Designing a nanobody against a GYF domain-containing protein

The target is a GYF domain-containing protein from candidate division MSBL1, possibly just one domain of it. Its site spans helix and loop, mixing aromatic side chains with charges of both signs.

Target sequence: MREYHVDDRMARWQLKKDRKGKVFSPLTRERIERWIDEGRVEEDYLVWRSGYPAWRKVSETEEFGHLFE

Starting nanobody: QVQLVESGGGLVQAGGTLKLSCAASGSISSFDWMAWYRQAPGKQRELVASILSSGRTKYADSVKGRFTISKDNAENTLYLRMNSLKPEDTAVYYCKAARDIPYGFDDYWGQGTQVTVSS

Here is the predicted structure of the unmutated complex.
């Protein structure tokens, strides 16, 4: 039986710059928020997590959209 | 290996202008993201401005309208033009650049240049 770290679920996000871009994974929500604050993430970058039916523009998500105001 | 070297710092009176440069050396390639940070005595280092390879910029609220980040790809140099300088802008200014890697970014820092704004 393998032992898992307590917060593996917190690092469940994926990010890519466009549909053909390489995937940054796994990521926490906090790390993506920090990259947005540093200007490393544009509005049309794509994010995904378990529960999303498809990749979504980061600016159009409930979790991150407010950071692009 | 990439080296970043800042220049253009110095002493200037309030209301003055300075232009900082950050020259990249070593193996030349396009960075995906570049930025200026600053650190005042007794404070934490803070983002001043950033620029993406797309040209998209971001500024700290305290410098909006006064500072302009730009780059010259032919000279492989990042710039920060600082207008209407205030004593509160006194800090060591650092250049930062990054390349994409699978789990994030490979970041590089310059050694810094001192900017002192007298009242």
């Amino acid at each position: 039986m393998r032992e898992y770290h307590v917060d593996d679920r917190m690092a469940r996000w994926q990010l890519k710059k466009d549909r053909k871009g390489k995937v940054f994974s796994p990521l926490t929500r906090e790390r993506i928020e920090r990259w947005i604050d540093e200007g490393r993430v544009e509005e049309d970058y794509l994010v995904w997590r378990s529960g999303y039916p498809a990749w979504r523009k980061v600016s159009e998500t409930e979790e991150f959209g407010h950071l692009f105001e | 290996q990439v080296q970043l070297v800042e220049s253009g710092g110095g002493l200037v009176q309030a209301g003055g202008t300075l232009k900082l440069s950050c020259a990249a050396s070593g193996s030349i390639s396009s960075f995906d993201w570049m930025a200026w940070y600053r650190q005042a005595p007794g404070k934490q280092r803070e983002l001043v401005a950033s620029i993406l390879s797309s040209g998209r910029t971001k500024y700290a609220d305290s410098v909006k309208g006064r500072f302009t980040i730009s780059k010259d790809n032919a000279e492989n140099t990042l710039y920060l033009r600082m207008n209407s300088l205030k004593p509160e802008d006194t800090a060591v200014y650092y250049c930062k650049a990054a390349r994409d890697i699978p789990y994030g970014f490979d970041d590089y820092w310059g050694q810094g240049t001192q900017v002192t704004v007298s009242s």

The site includes the target's aromatic F24 and W35, its basic K17, and a stretch from I36 to E43 in which R40 sits among acidic residues. The binder meets it mainly through its three variable loops, CDR1, CDR2 and CDR3. Numbering runs sequentially along each chain, not by an antibody scheme. Every swap is made in the binder, on the best design so far, called the baseline. All structures and outcomes here are model predictions, untested by experiment.

Carrying D107N, the nanobody is predicted to be a weaker binder than the baseline. In CDR3, D107 forms a salt bridge with the target's R40. Asparagine still hydrogen-bonds to that arginine but is neutral, which suggests that the charge itself matters.

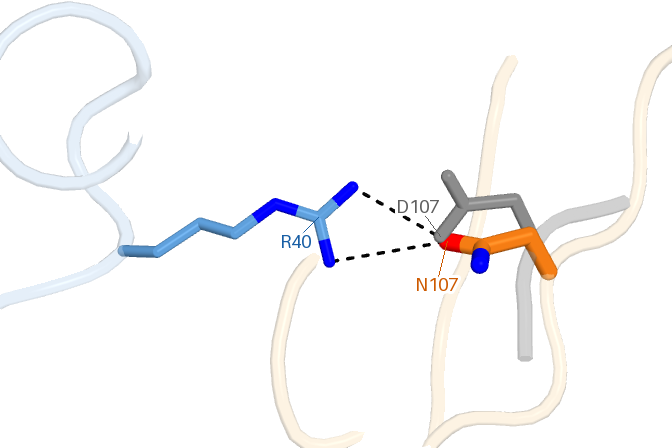
D107N beside target R40, with the old side chain gray, the new one orange and the target's residues blue. Only one of the repeated predictions is pictured each time, with dashes for its possible hydrogen bonds; some don't hold up in repeat predictions, and the text doesn't count them.

With F105W, predicted binding stays put. Either ring at this CDR3 position rests against the target's F24, W35 and R40. Elsewhere, binder K96 gains a salt bridge to target E38 and binder I101 a backbone hydrogen bond to target K22, while binder K58 loses some packing. These changes may offset each other, and phenylalanine stays.

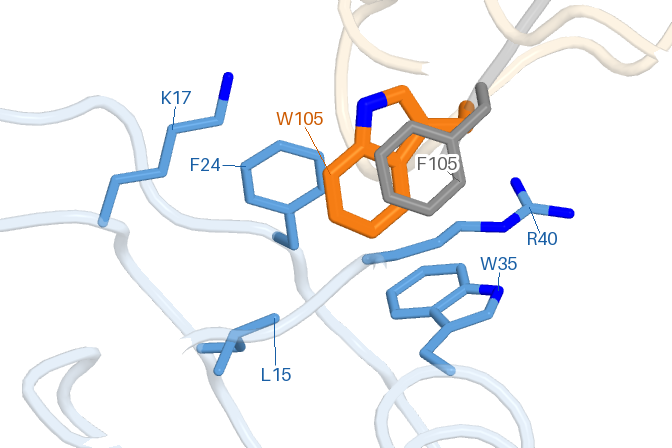
F105W with target F24, W35 and R40.

Versus the baseline, the K58S variant is expected to be the weaker binder. K58 in CDR2 hydrogen-bonds to the target's backbone at I36 and D37 and lies against D37 and G39. Serine keeps no lasting contact, presumably because it is too short.

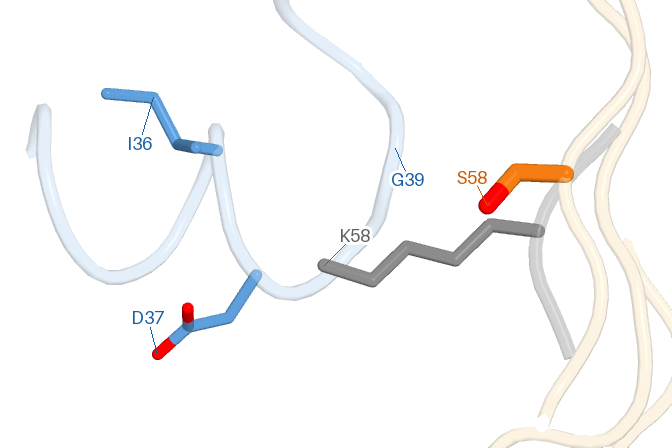
K58S with target I36, D37 and G39.

Carrying G104I, the nanobody is predicted to bind no differently from the baseline. This CDR3 glycine only grazes the target's F24 and W35, and isoleucine finds no stable partner. The added hydrophobic bulk seems to go unused and is not kept.

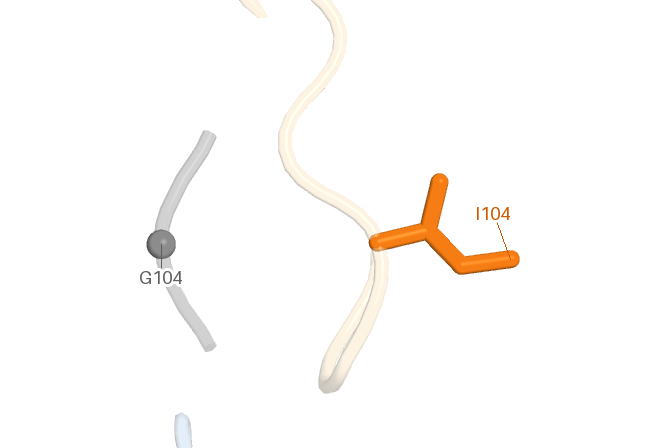
G104I, with the old binder laid onto the new pose.

With S54D, Y103L and G104S together, predicted binding goes down. In CDR3, L103 settles against the target's L15, F24 and W35, where tyrosine made only light contact, and S104 brushes target R40. Binder K96 also gains a salt bridge to target E38. In CDR2, however, position 54 loses its hydrogen bond to target E42. That loss may outweigh the gains, though the three swaps cannot be separated.

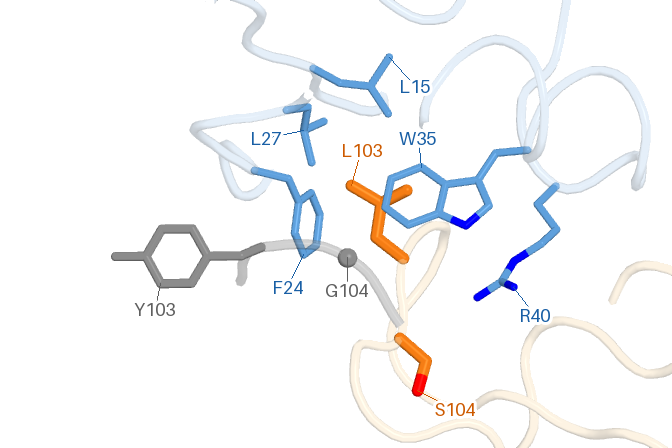
Y103L and G104S with target L15, F24, W35 and R40, the old binder laid onto the new pose.

Versus the baseline, the I101D variant is modelled as an equally good binder. I101 in CDR3 skims the target's K22 and F24, and aspartate skims only F24. The new charge forms no salt bridge, and the baseline stands.

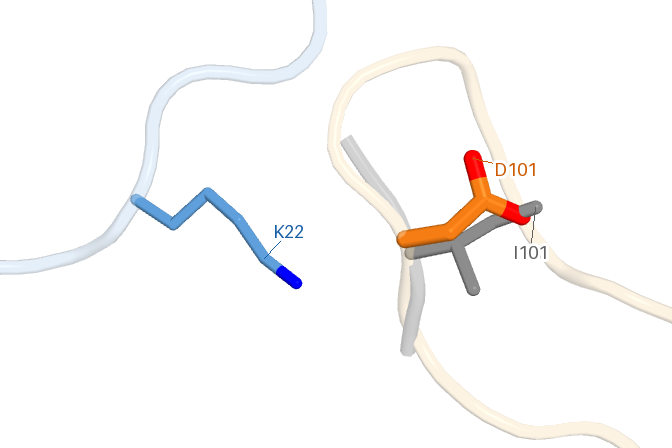
I101D beside target K22.

Carrying D100N, the nanobody is predicted to be a weaker binder than the baseline. This CDR3 residue still leans on the target's F24 but gives up its salt bridge with K17, and binder K58 stops packing against target D37. As at position 107, an amide appears to be a poor substitute for a paired charge.

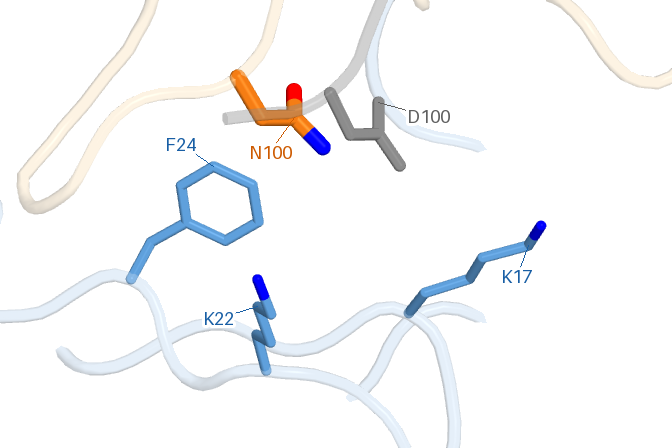
D100N with target K17, K22 and F24.

With K96P, predicted binding drops sharply. K96, at the base of CDR3, sits near the target's R40, so removing its positive charge might seem helpful. Proline makes no lasting target contact, and the contacts do not explain the drop. Its constrained backbone may distort the loop.

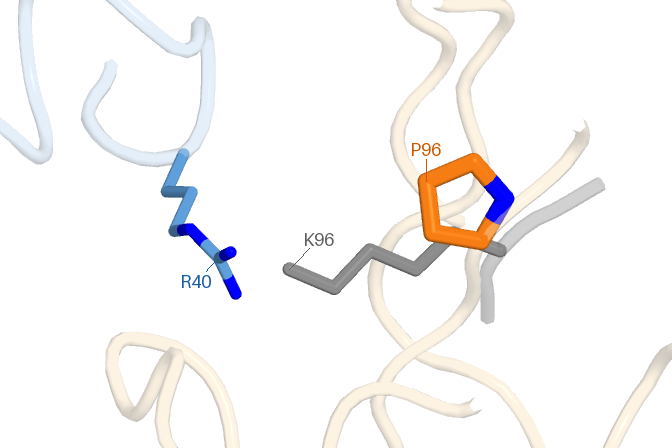
K96P beside target R40.

Versus the baseline, the S50D variant is expected to be a far weaker binder. S50 in CDR2 hydrogen-bonds to the backbone of the target's E38. The variant cannot be placed reliably on the target, so its contacts are unknown. Plausibly, a carboxylate cannot replace the hydroxyl as a hydrogen-bond donor and is unwelcome near an acidic stretch.

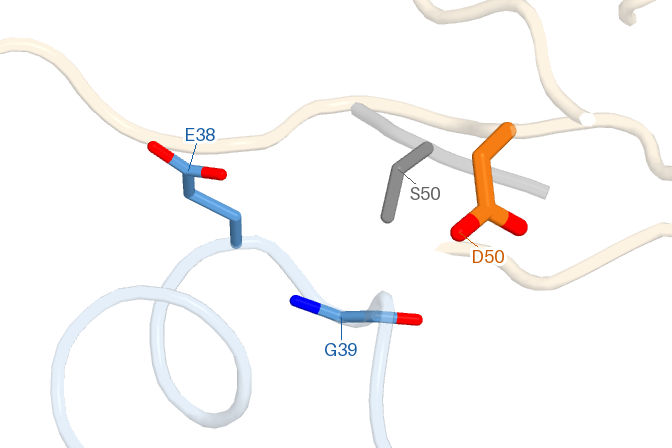
S50D with target E38 and G39.

Carrying L52G, the nanobody is modelled as a weaker binder than the baseline. L52 in CDR2 lies against the target's R40 and E42, whereas glycine hardly reaches E42. Long charged side chains have hydrocarbon stems, and leucine likely helps by covering them.

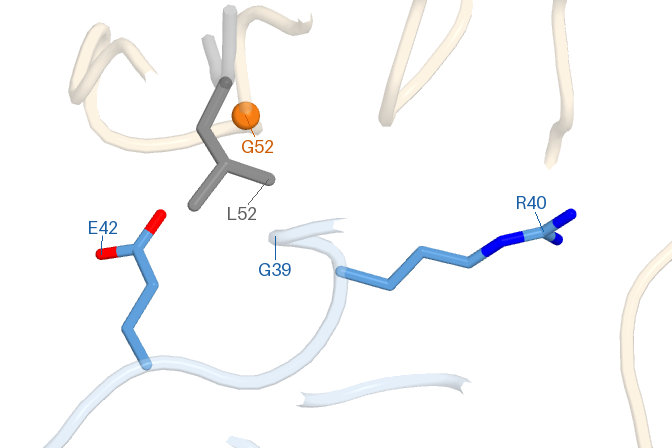
L52G with target G39, R40 and E42.

With A98S, predicted binding goes up. Alanine at this CDR3 position only brushes the target's R40, while serine hydrogen-bonds to it. The hydroxyl seems to give the arginine another partner at little cost in space. This variant becomes the baseline.

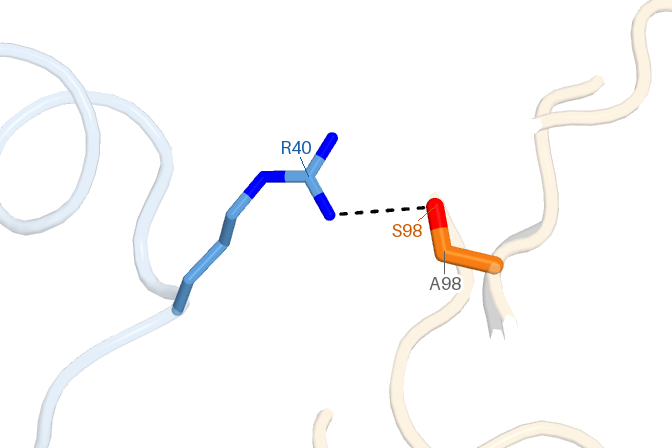
A98S beside target R40.

Versus the new baseline, the S98Y variant is predicted to be much the weaker binder. Tyrosine presses against the target's R40 without the hydrogen bond. Binder G104 gains a backbone hydrogen bond to target K22, but the binder's S54 loses its bond to target E42, and its K58 and F105 lose their packing against target G39 and F24, respectively. The large ring apparently shifts the wider interface.

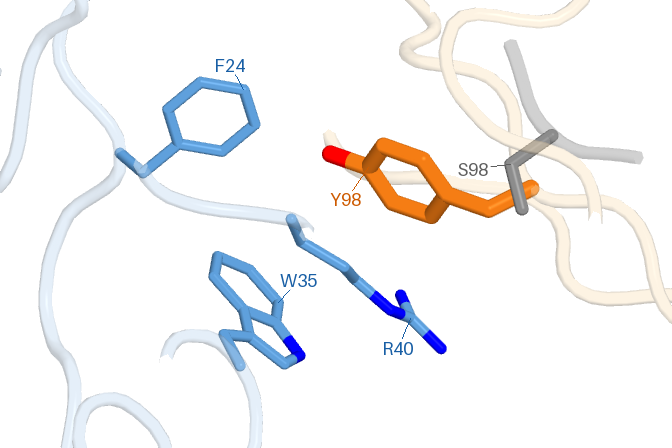
S98Y with target F24, W35 and R40.

Carrying F31L, D32N and I101T, the nanobody is expected to be a stronger binder than the baseline. In CDR1, position 31 has no stable target contact and position 32 grazes target K17, both before and after. In CDR3, threonine skims target K22 and F24 just as isoleucine does. The contacts do not explain the gain, and no single swap can take the credit. All three join S98 in the baseline.

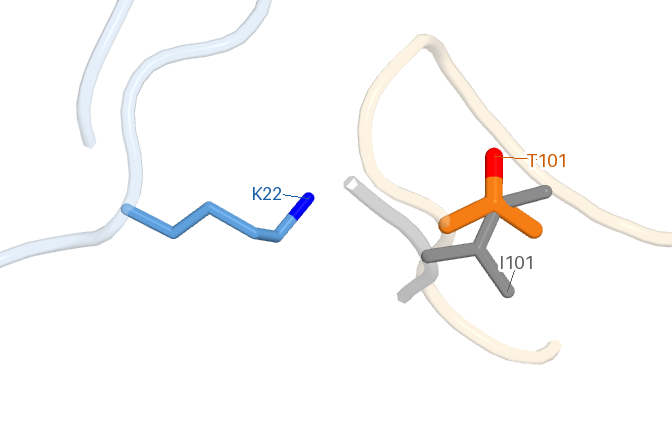
I101T beside target K22.

With D100S, P102T and G104R, all in CDR3, predicted binding falls steeply. Serine stays against the target's F24 but loses the salt bridge to K17, while positions 102 and 104 remain at the fringe. Binder R56 gains a salt bridge to target E42. The lost charge at 100 is a likely contributor, given D100N, though the other swaps may add to the damage.

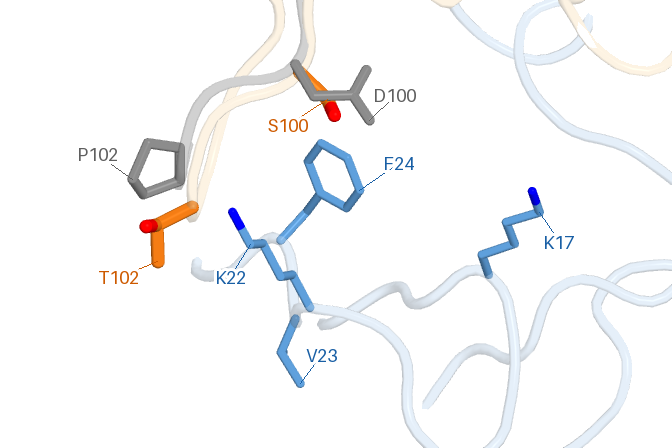
D100S and P102T with target K17, K22, V23 and F24.

Versus the baseline, the S54E variant is modelled as a far weaker binder. The CDR2 serine's hydrogen bond to the target's E42 gives way to two negative charges close together. Repulsion is the natural inference, and it fits the loss of the same bond in the variant containing S54D.

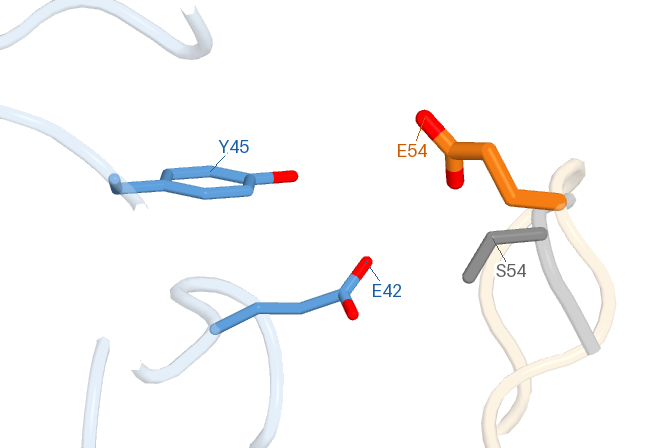
S54E with target E42 and Y45.

Carrying L52P, P102G and F105I, the nanobody is predicted to be a much weaker binder than the baseline. In CDR2, P52 keeps target E42 but loses R40. In CDR3, I105 keeps target W35 and R40 but loses F24, and G102 grazes only K22. The binder's R56 and K58 lose some packing too. Thinner packing across both loops may explain the result, with each swap's share unknown.

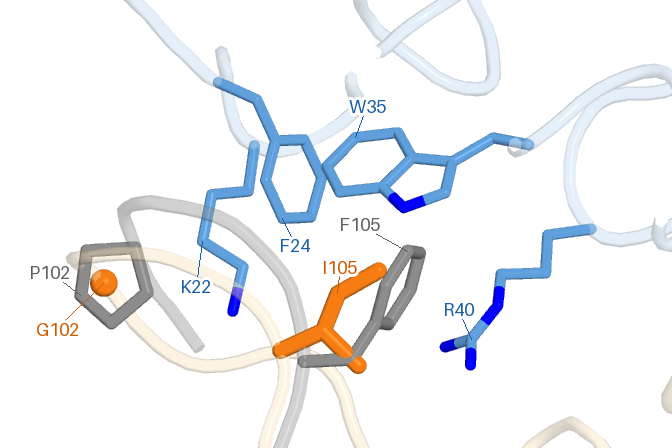
F105I and P102G with target K22, F24, W35 and R40.

With W33Q, predicted binding goes far down. W33 in CDR1 hydrogen-bonds to the target's E38 backbone and lies against E38 and R40. Glutamine bonds to the backbone of both E38 and G39, but the packing disappears, and the binder's S50 and K58 lose their bonds to the target backbone at E38 and D37, respectively. The broad ring seems both to cover the target and to keep neighboring contacts aligned.

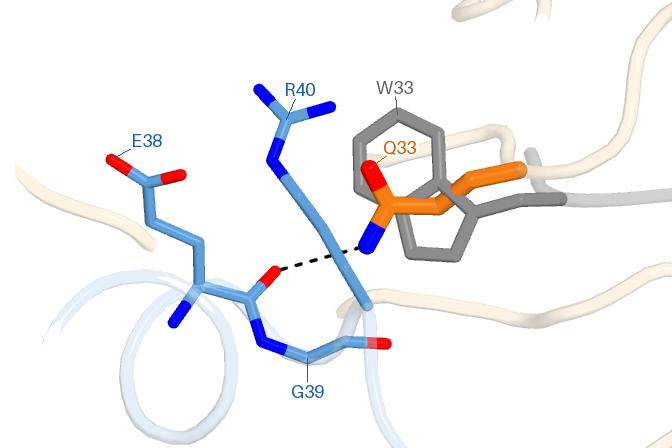
W33Q with target E38, G39 and R40.

Versus the baseline, the variant with L31F, F105Y and D106Y is expected to be much the weaker binder. Position 31 in CDR1 and position 106 in CDR3 have no lasting target contact in either form. Y105 keeps the target's W35 and R40 but loses F24, while binder R56 gains a salt bridge to target E42. The lost aromatic contact may matter, but so may changes in loop shape from the other swaps.

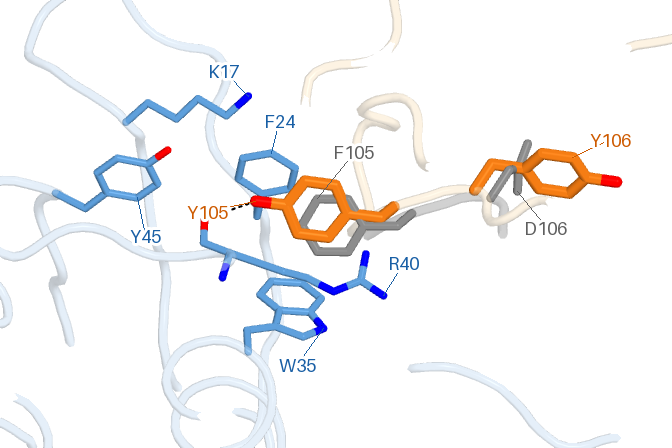
F105Y and D106Y with target F24, W35 and R40.

The best design overall carries F31L, D32N, A98S and I101T. It is predicted to bind far better than the starting nanobody, and its interface is modelled with moderate confidence.

Final nanobody: QVQLVESGGGLVQAGGTLKLSCAASGSISSLNWMAWYRQAPGKQRELVASILSSGRTKYADSVKGRFTISKDNAENTLYLRMNSLKPEDTAVYYCKASRDTPYGFDDYWGQGTQVTVSS

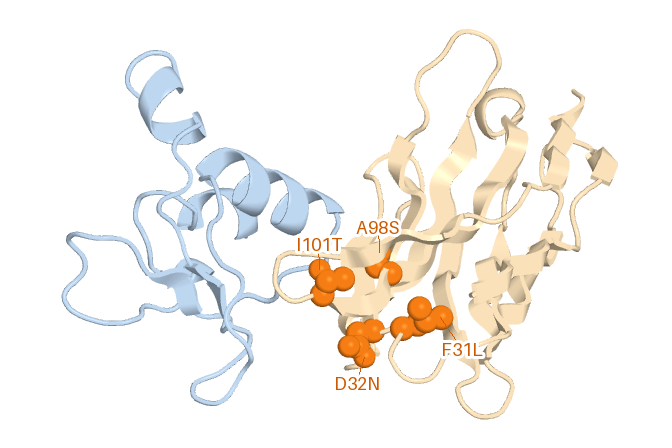
The final complex, with the target pale blue, the binder pale orange and the side chains changed by F31L, D32N, A98S and I101T as orange spheres.

The predictions favor a binder that surrounds the target's R40, with packing from W33, L52 and F105, a negative charge at 107 and a small hydrogen-bonding side chain at 98. They favor an aspartate at 100 for target K17, and a ring at 105, phenylalanine or tryptophan, that reaches both target F24 and W35. Along the target's acidic stretch, the binder's W33, S50 and long K58 bond to backbone, while its S54 and R56 pair with target E42 and E43. The binder's L31, N32 and T101 are favored as a set, for reasons the contacts leave open.

The same predictions argue against acidic side chains at binder positions 50 and 54, neutral replacements at 100 and 107, a bulky ring at 98, proline at 96, and smaller side chains at 33, 52 and 58. They also favor protecting established contacts over adding new ones, since several variants gain a salt bridge or hydrogen bond and still come out behind.